# Fitting a minibinder to a charged and nonpolar site on an MxaD family protein

This site on an MxaD family protein from an Acidimicrobiaceae bacterium poses a mixed chemical problem. A largely helical stretch presents prolines, alanines and leucines, which need nonpolar cover, among arginines and lysines, whose charged tips need water or polar partners. A binder has to accommodate both at close quarters.

Target sequence: MGGCPVAPACAGDIVTEHVVKAGYSSAPPEVVWSVLGDYFQLHTWASAINHCSAMTAAPAGPDARRRVVVGSNVLLEEVVEWAPNEVMAYEILGLPKALRSVQNRWVLAAHGTGTSIELTASIEPGPRPPMKLAAKAAARLIGRTNSSLVNDLVASSEKESS

Starting 94-residue minibinder: DEDSEILQLTIQIILFFAGGVPVVIDENGRAYVGPGDNLDEDVAQIVEKLNADNFTFDLDEEDMRELSEILDVDDDEMLEKLMRFLNRVERRNR

Computed backbone of the complex, before any changes:
Amino acid sequence: MGGCPVAPACAGDIVTEHVVKAGYSSAPPEVVWSVLGDYFQLHTWASAINHCSAMTAAPAGPDARRRVVVGSNVLLEEVVEWAPNEVMAYEILGLPKALRSVQNRWVLAAHGTGTSIELTASIEPGPRPPMKLAAKAAARLIGRTNSSLVNDLVASSEKESS
Amino acid sequence: DEDSEILQLTIQIILFFAGGVPVVIDENGRAYVGPGDNLDEDVAQIVEKLNADNFTFDLDEEDMRELSEILDVDDDEMLEKLMRFLNRVERRNR
């Protein structure tokens, strides 16, 4: 059966919120990744993070899971995509059930002698109007934190390169 | 109920941006100011309004639209707009 691929299933008419934060590091991608990919050490470079600890055995990679404290909030982050020097994505767990899924996805791409960095948060609400409102609120909160993460990754990777 | 809990969480997020300190609304609908060194007087007033006997989380579609609009403004404007919203809801409920 070599038929056409099945069209992606739409989750009803649910509109996923997307928040994109971008930056540029003068460090090459492998140096940026040496910071970003050190998954259980997030708190050492990300100023918004109060605590980070491993929930799975080192070294990090596919299915790695970390416990992250941001202010008074405790989150669990489980890797769903791991492509060294290129892509790292994780599902964020422990958020309210009004949010069907929340994922952060980092993309690194060589640009000049440095690295273009993009962090996309994808927030899928539940189907009911209050859930969509909660997703909009969450997108704003996550965007604030993610802007800080991008800026800190740029700073930390540039320090490593110097 | 589930929708009430969702709306409570939304208001908590707005207060986080508006007030700069965590505000928690428990399972009974009671609002508390979380740990922090400084309490903004306007945040304190909002917490009292949320705890008022005549306030309810049975918000209608117009209320949700207004909360959505509050999420579109700058952080500096959120506190005033949230206060206006809560005053309107309070008057409606008597």

The binder meets the site mainly through helices 1 and 3, with help from a loop and helix 4. Each mutant is compared with the template, meaning the best design so far. All structures and effects described here are predictions from models, untested at the bench.

## 1. V73W

With V73W, the modelled interface deteriorates. The binder's V73, in the loop after helix 3, makes a backbone hydrogen bond to target R140, whereas tryptophan only grazes that arginine. The binder also shifts, taking its L9 off target P96 and its F16 off L141, so the cost appears to spread beyond the loop.

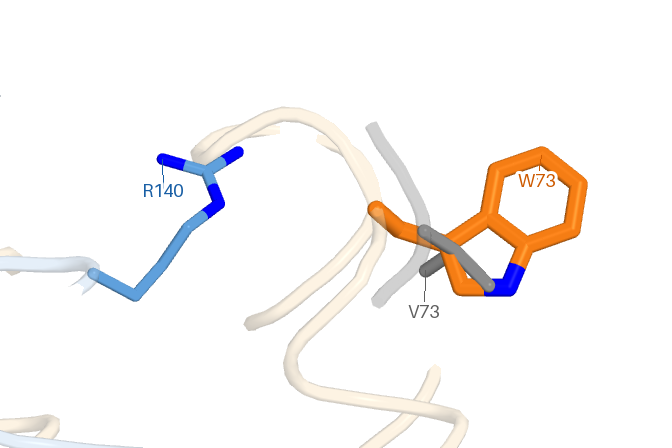
V73W near target R140, with the old side chain gray, the new one orange and target residues blue. Dashes in these pictures mark polar contacts in a single prediction; a bond that most other predictions lack is treated as absent in the text.

## 2. L71Y

L71Y leaves the modelled interface about as good as before. In binder helix 3, L71 lies against target K136 and A137 and forms a backbone hydrogen bond to R140. Tyrosine keeps only the A137 contact, in a different binding orientation that may offset the losses. The starting design remains the template.

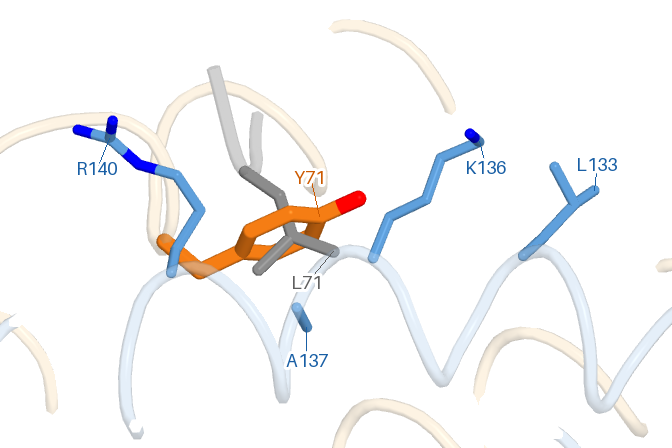
L71Y with target L133, K136, A137 and R140.

## 3. L71W

Predicted affinity is essentially unchanged by L71W too. The indole rests against target A137 and R140, without leucine's K136 contact or hydrogen bond, and again the binder docks differently. Both aromatics seem tolerated at the price of repositioning, and neither is kept.

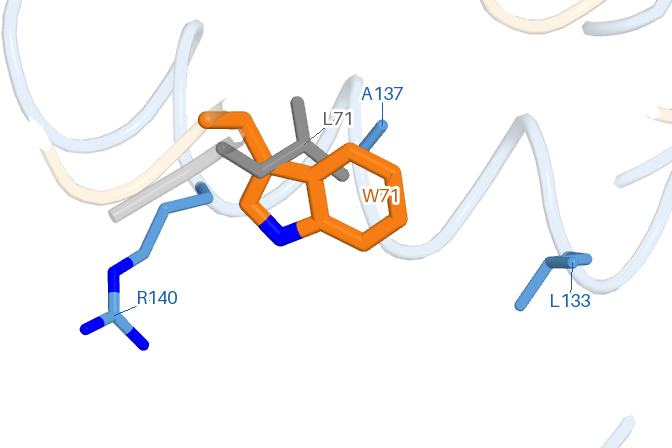
L71W with target L133, A137 and R140, the old binder superposed on the new pose.

## 4. V73D

V73D is expected to reduce affinity sharply. A carboxylate near target R140 looks attractive, but valine's backbone hydrogen bond gives way to a complex that cannot be placed reliably. Together with the tryptophan result, this suggests that valine helps hold the loop in a useful shape.

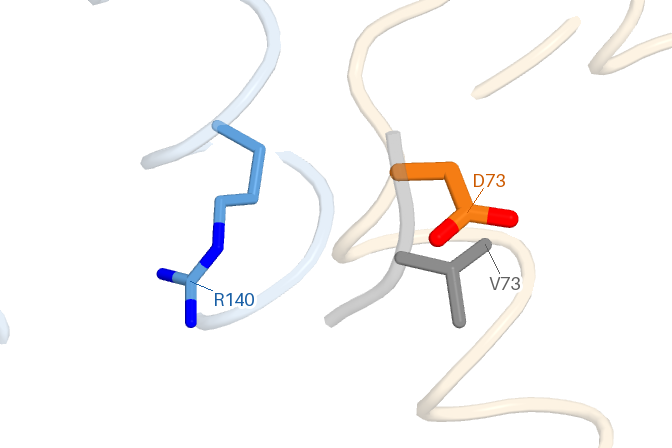
V73D beside target R140.

## 5. D3A

The modelled interface deteriorates severely with D3A. Near the start of binder helix 1, D3 forms a salt bridge with target R128 and touches P130; alanine makes no lasting contact. As the binder shifts, its M64 leaves target P129, and the backbone hydrogen bonds from S68 to K136 and V73 to R140 disappear. The aspartate probably helps set the register of the whole interface.

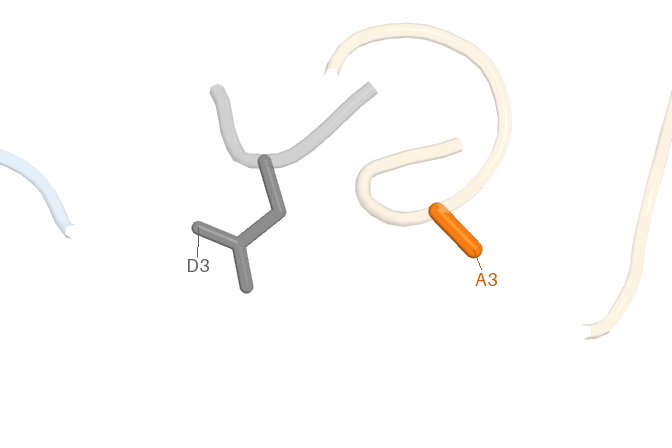
D3A with the old binder superposed on the new pose and no target residue near enough to draw.

## 6. F17D

F17D improves the modelled interface and becomes the template. Further along binder helix 1, F17 lies against target R140, L141 and R144. Aspartate gives up L141 but stays against R140 and forms salt bridges with both arginines, while binder L71 gains packing against R140. Polar partners for the arginines plausibly outweigh the lost nonpolar contact.

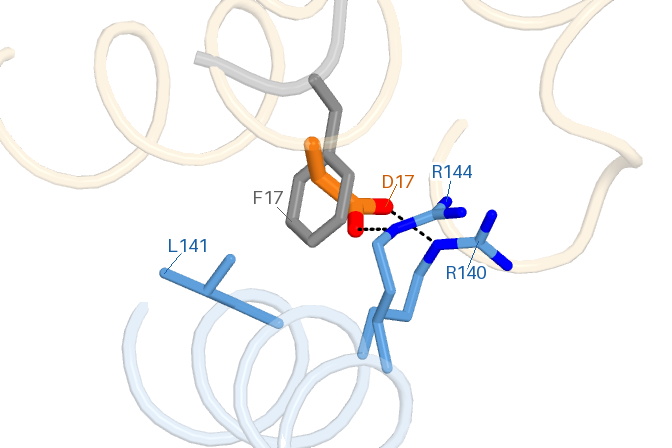
F17D among target R140, L141 and R144.

## 7. D17L

D17L is expected to enhance affinity further and is carried forward. Leucine surrenders the salt bridges, keeps contact with target R140, recovers L141 and adds a backbone hydrogen bond to R144. Binder L71 and M78 lose their packing against R140. The likely advantage is that this residue covers nonpolar surface while its main chain supplies a polar partner, a combination neither phenylalanine nor aspartate achieves.

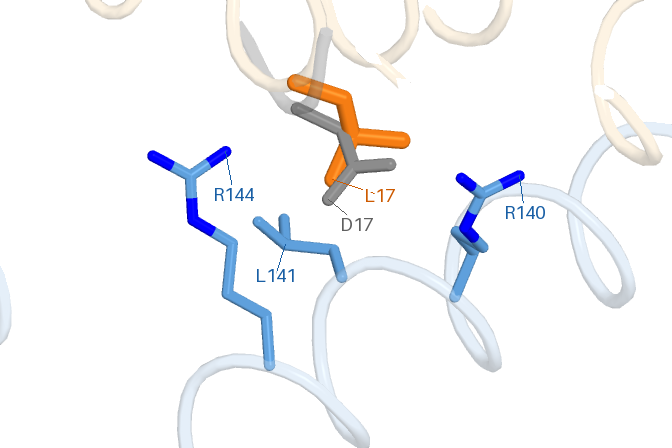
D17L among target R140, L141 and R144.

## 8. S68D

S68D makes no clear difference to the modelled interface. In binder helix 3, S68 hydrogen-bonds to target K136 through both backbone and side chain. Aspartate retains the backbone bond, forms a salt bridge and leans against L133 and K136. Perhaps the lysine is already well served, since the richer contacts bring no gain, and serine stays.

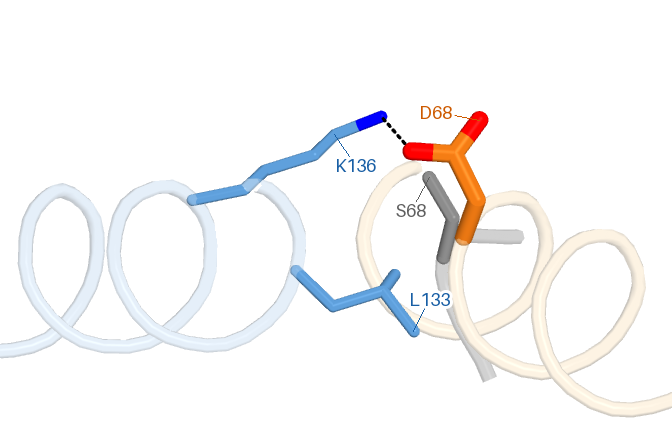
S68D beside target L133 and K136.

## 9. D3K

Predicted affinity falls with D3K. Lysine still touches target P130, but replaces the R128 salt bridge with a like charge. Binder I6 gains contact with target A134, while L7 loses P130, L17 loses L141 and M64 loses P129. As with alanine, removing the acid seems to loosen distant packing.

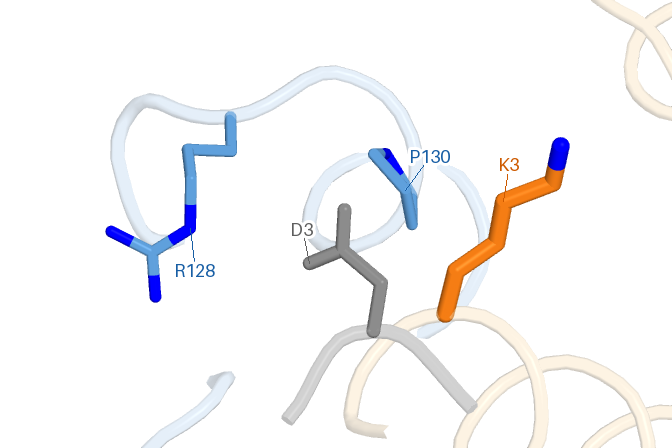
D3K beside target R128 and P130.

## 10. M64Y

The modelled interface deteriorates with M64Y. From binder helix 3, methionine spans target P129, P130 and L133, whereas tyrosine reaches only the prolines. A flexible, unbranched chain probably follows this nonpolar surface better than a rigid ring.

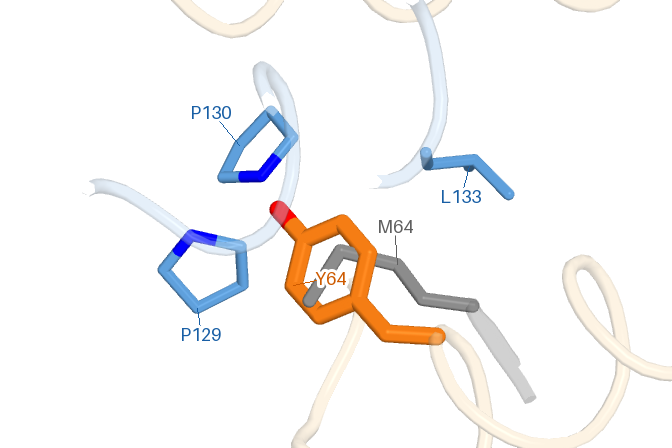
M64Y against target P129, P130 and L133.

## 11. D72E

D72E has little effect on predicted affinity and is not retained. At the end of binder helix 3, either acid forms a salt bridge with target K136, and glutamate adds some packing against it. The lysine's flexibility may let it accommodate both lengths.

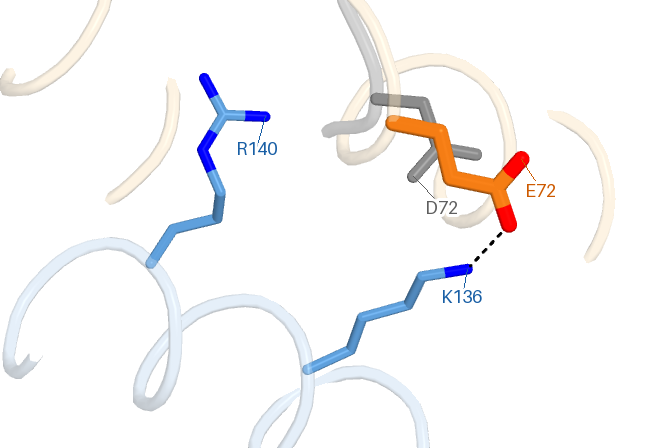
D72E near target K136 and R140.

## 12. L67E

L67E is expected to reduce affinity greatly. The leucine in binder helix 3 rests against target L133, and with glutamate no dependable binding arrangement emerges. Placing a charge against this nonpolar surface would carry a desolvation cost, and might also disturb the binder's own packing.

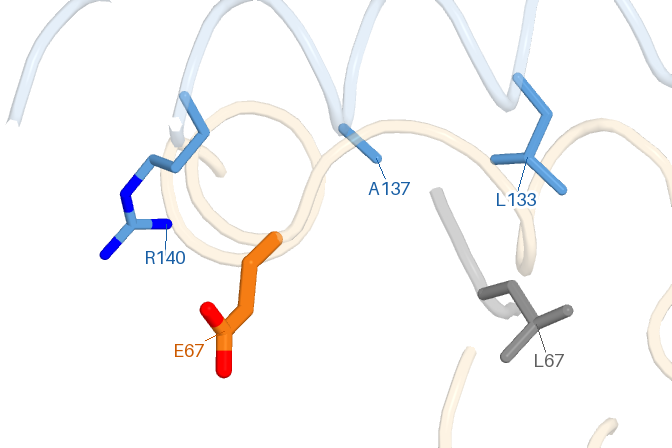
L67E with target L133, A137 and R140, the mutant superposed on the earlier pose.

## 13. D3L

With D3L, the modelled interface deteriorates. Leucine preserves the contact with target P130 but cannot pair with R128. Binder L7 loses P130, and new packing of I6 against target A134 and L17 against R144 does not compensate. Small, basic and hydrophobic replacements all fare worse, pointing to the carboxylate as the valuable feature.

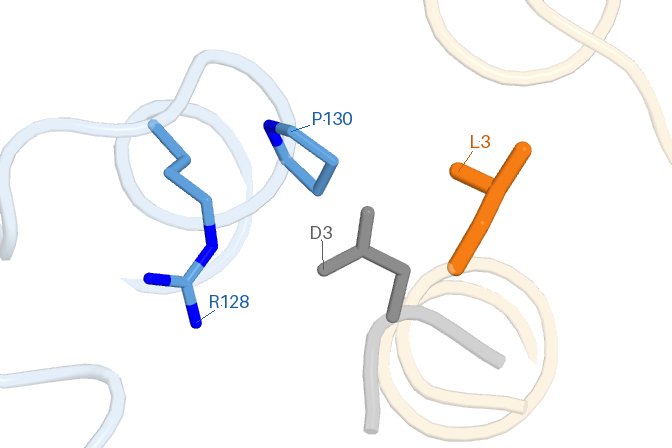
D3L beside target R128 and P130.

## 14. L17Y

The modelled interface holds level with L17Y, so leucine stays. Tyrosine keeps the contacts with target R140 and L141 and the backbone hydrogen bond to R144. It also lies against R144, while binder T10 gains A134. An aromatic ring is evidently acceptable here, although the contacts do not explain why tyrosine makes the hydrogen bond and phenylalanine does not.

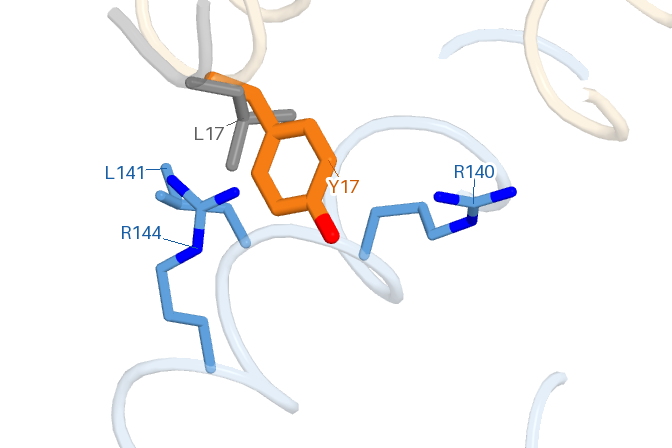
L17Y among target R140, L141 and R144.

## 15. L17E

L17E is expected to reduce affinity. Glutamate still touches target R140 and L141, but exchanges the backbone hydrogen bond to R144 for a salt bridge. Binder I13 loses L141, while E2 gains contact with target K97 and L71 with R140. As the aspartate comparison suggests, charge pairing here seems worth less than nonpolar cover combined with the backbone bond.

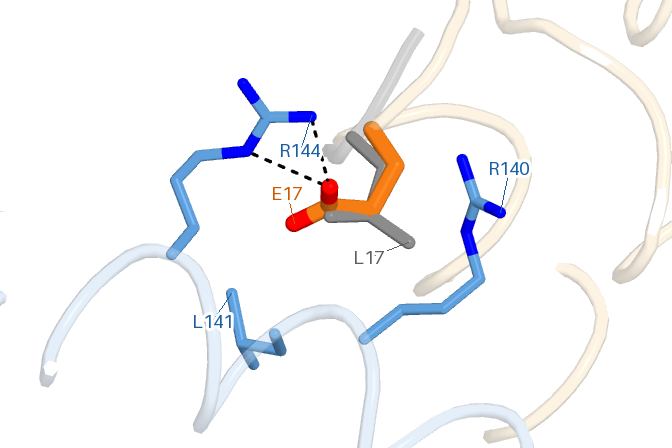
L17E among target R140, L141 and R144.

## 16. I6T

Predicted affinity hardly moves with I6T, and the template is unchanged. In binder helix 1, threonine contacts target A98, P130 and M131, just as isoleucine does. Their shared β-branched shape may be enough for this spot.

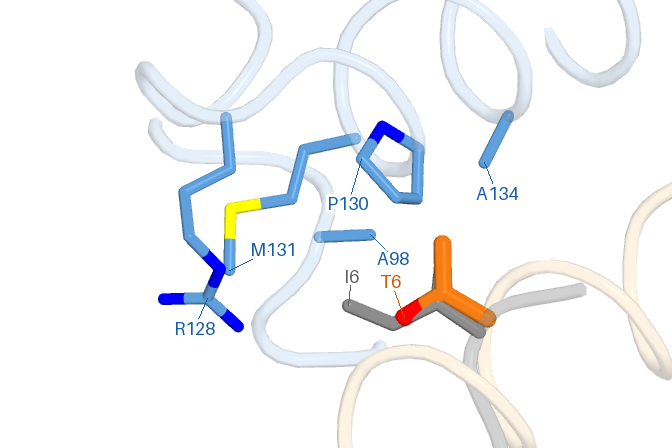
I6T with target A98, R128, P130, M131 and A134.

## What this target asks of a binder

The best design is the mutant from step 7, which differs from the start only by F17L. Its interface is modelled with confidence and is greatly improved over the original.

Final sequence: DEDSEILQLTIQIILFLAGGVPVVIDENGRAYVGPGDNLDEDVAQIVEKLNADNFTFDLDEEDMRELSEILDVDDDEMLEKLMRFLNRVERRNR

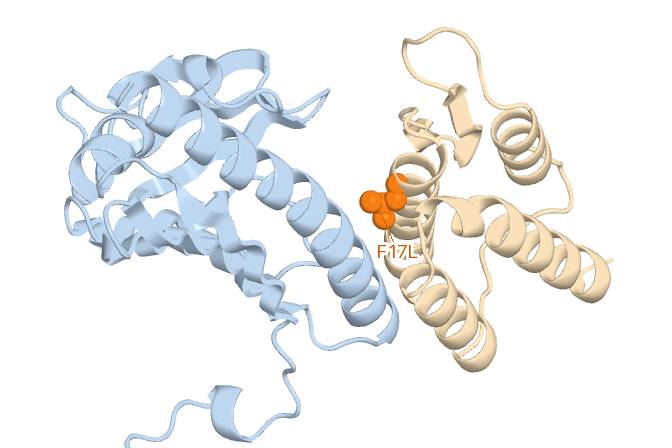
The final complex, with the target pale blue, the binder pale orange and the side chain that differs from the start shown as orange spheres.

The predictions favor a nonpolar center bordered by carefully placed polar partners. At one end, binder D3 should stay acidic, joining E2 against target R128. At the other, position 17 does best with leucine or tyrosine, covering L141 while making a backbone hydrogen bond to R144. Acids there fall short of leucine, although aspartate surpasses phenylalanine.

Between these ends, the models favor flexible M64 across target P129, P130 and L133, and nonpolar L67 against L133. Binder L7, L9, T10, I13 and F16 complete the packing, and D75 pairs with R140, though none is probed by mutation. There is latitude for isoleucine or threonine at 6, serine or aspartate at 68, and either acid at 72, the latter two positions serving target K136. Aromatics at 71 are tolerated but change the docking.

The predictions argue against removing the acid at 3, putting tyrosine at 64 or glutamate at 67, and replacing loop residue V73 with tryptophan or aspartate. Even on this positively charged site, an extra acid is no guarantee of higher predicted affinity.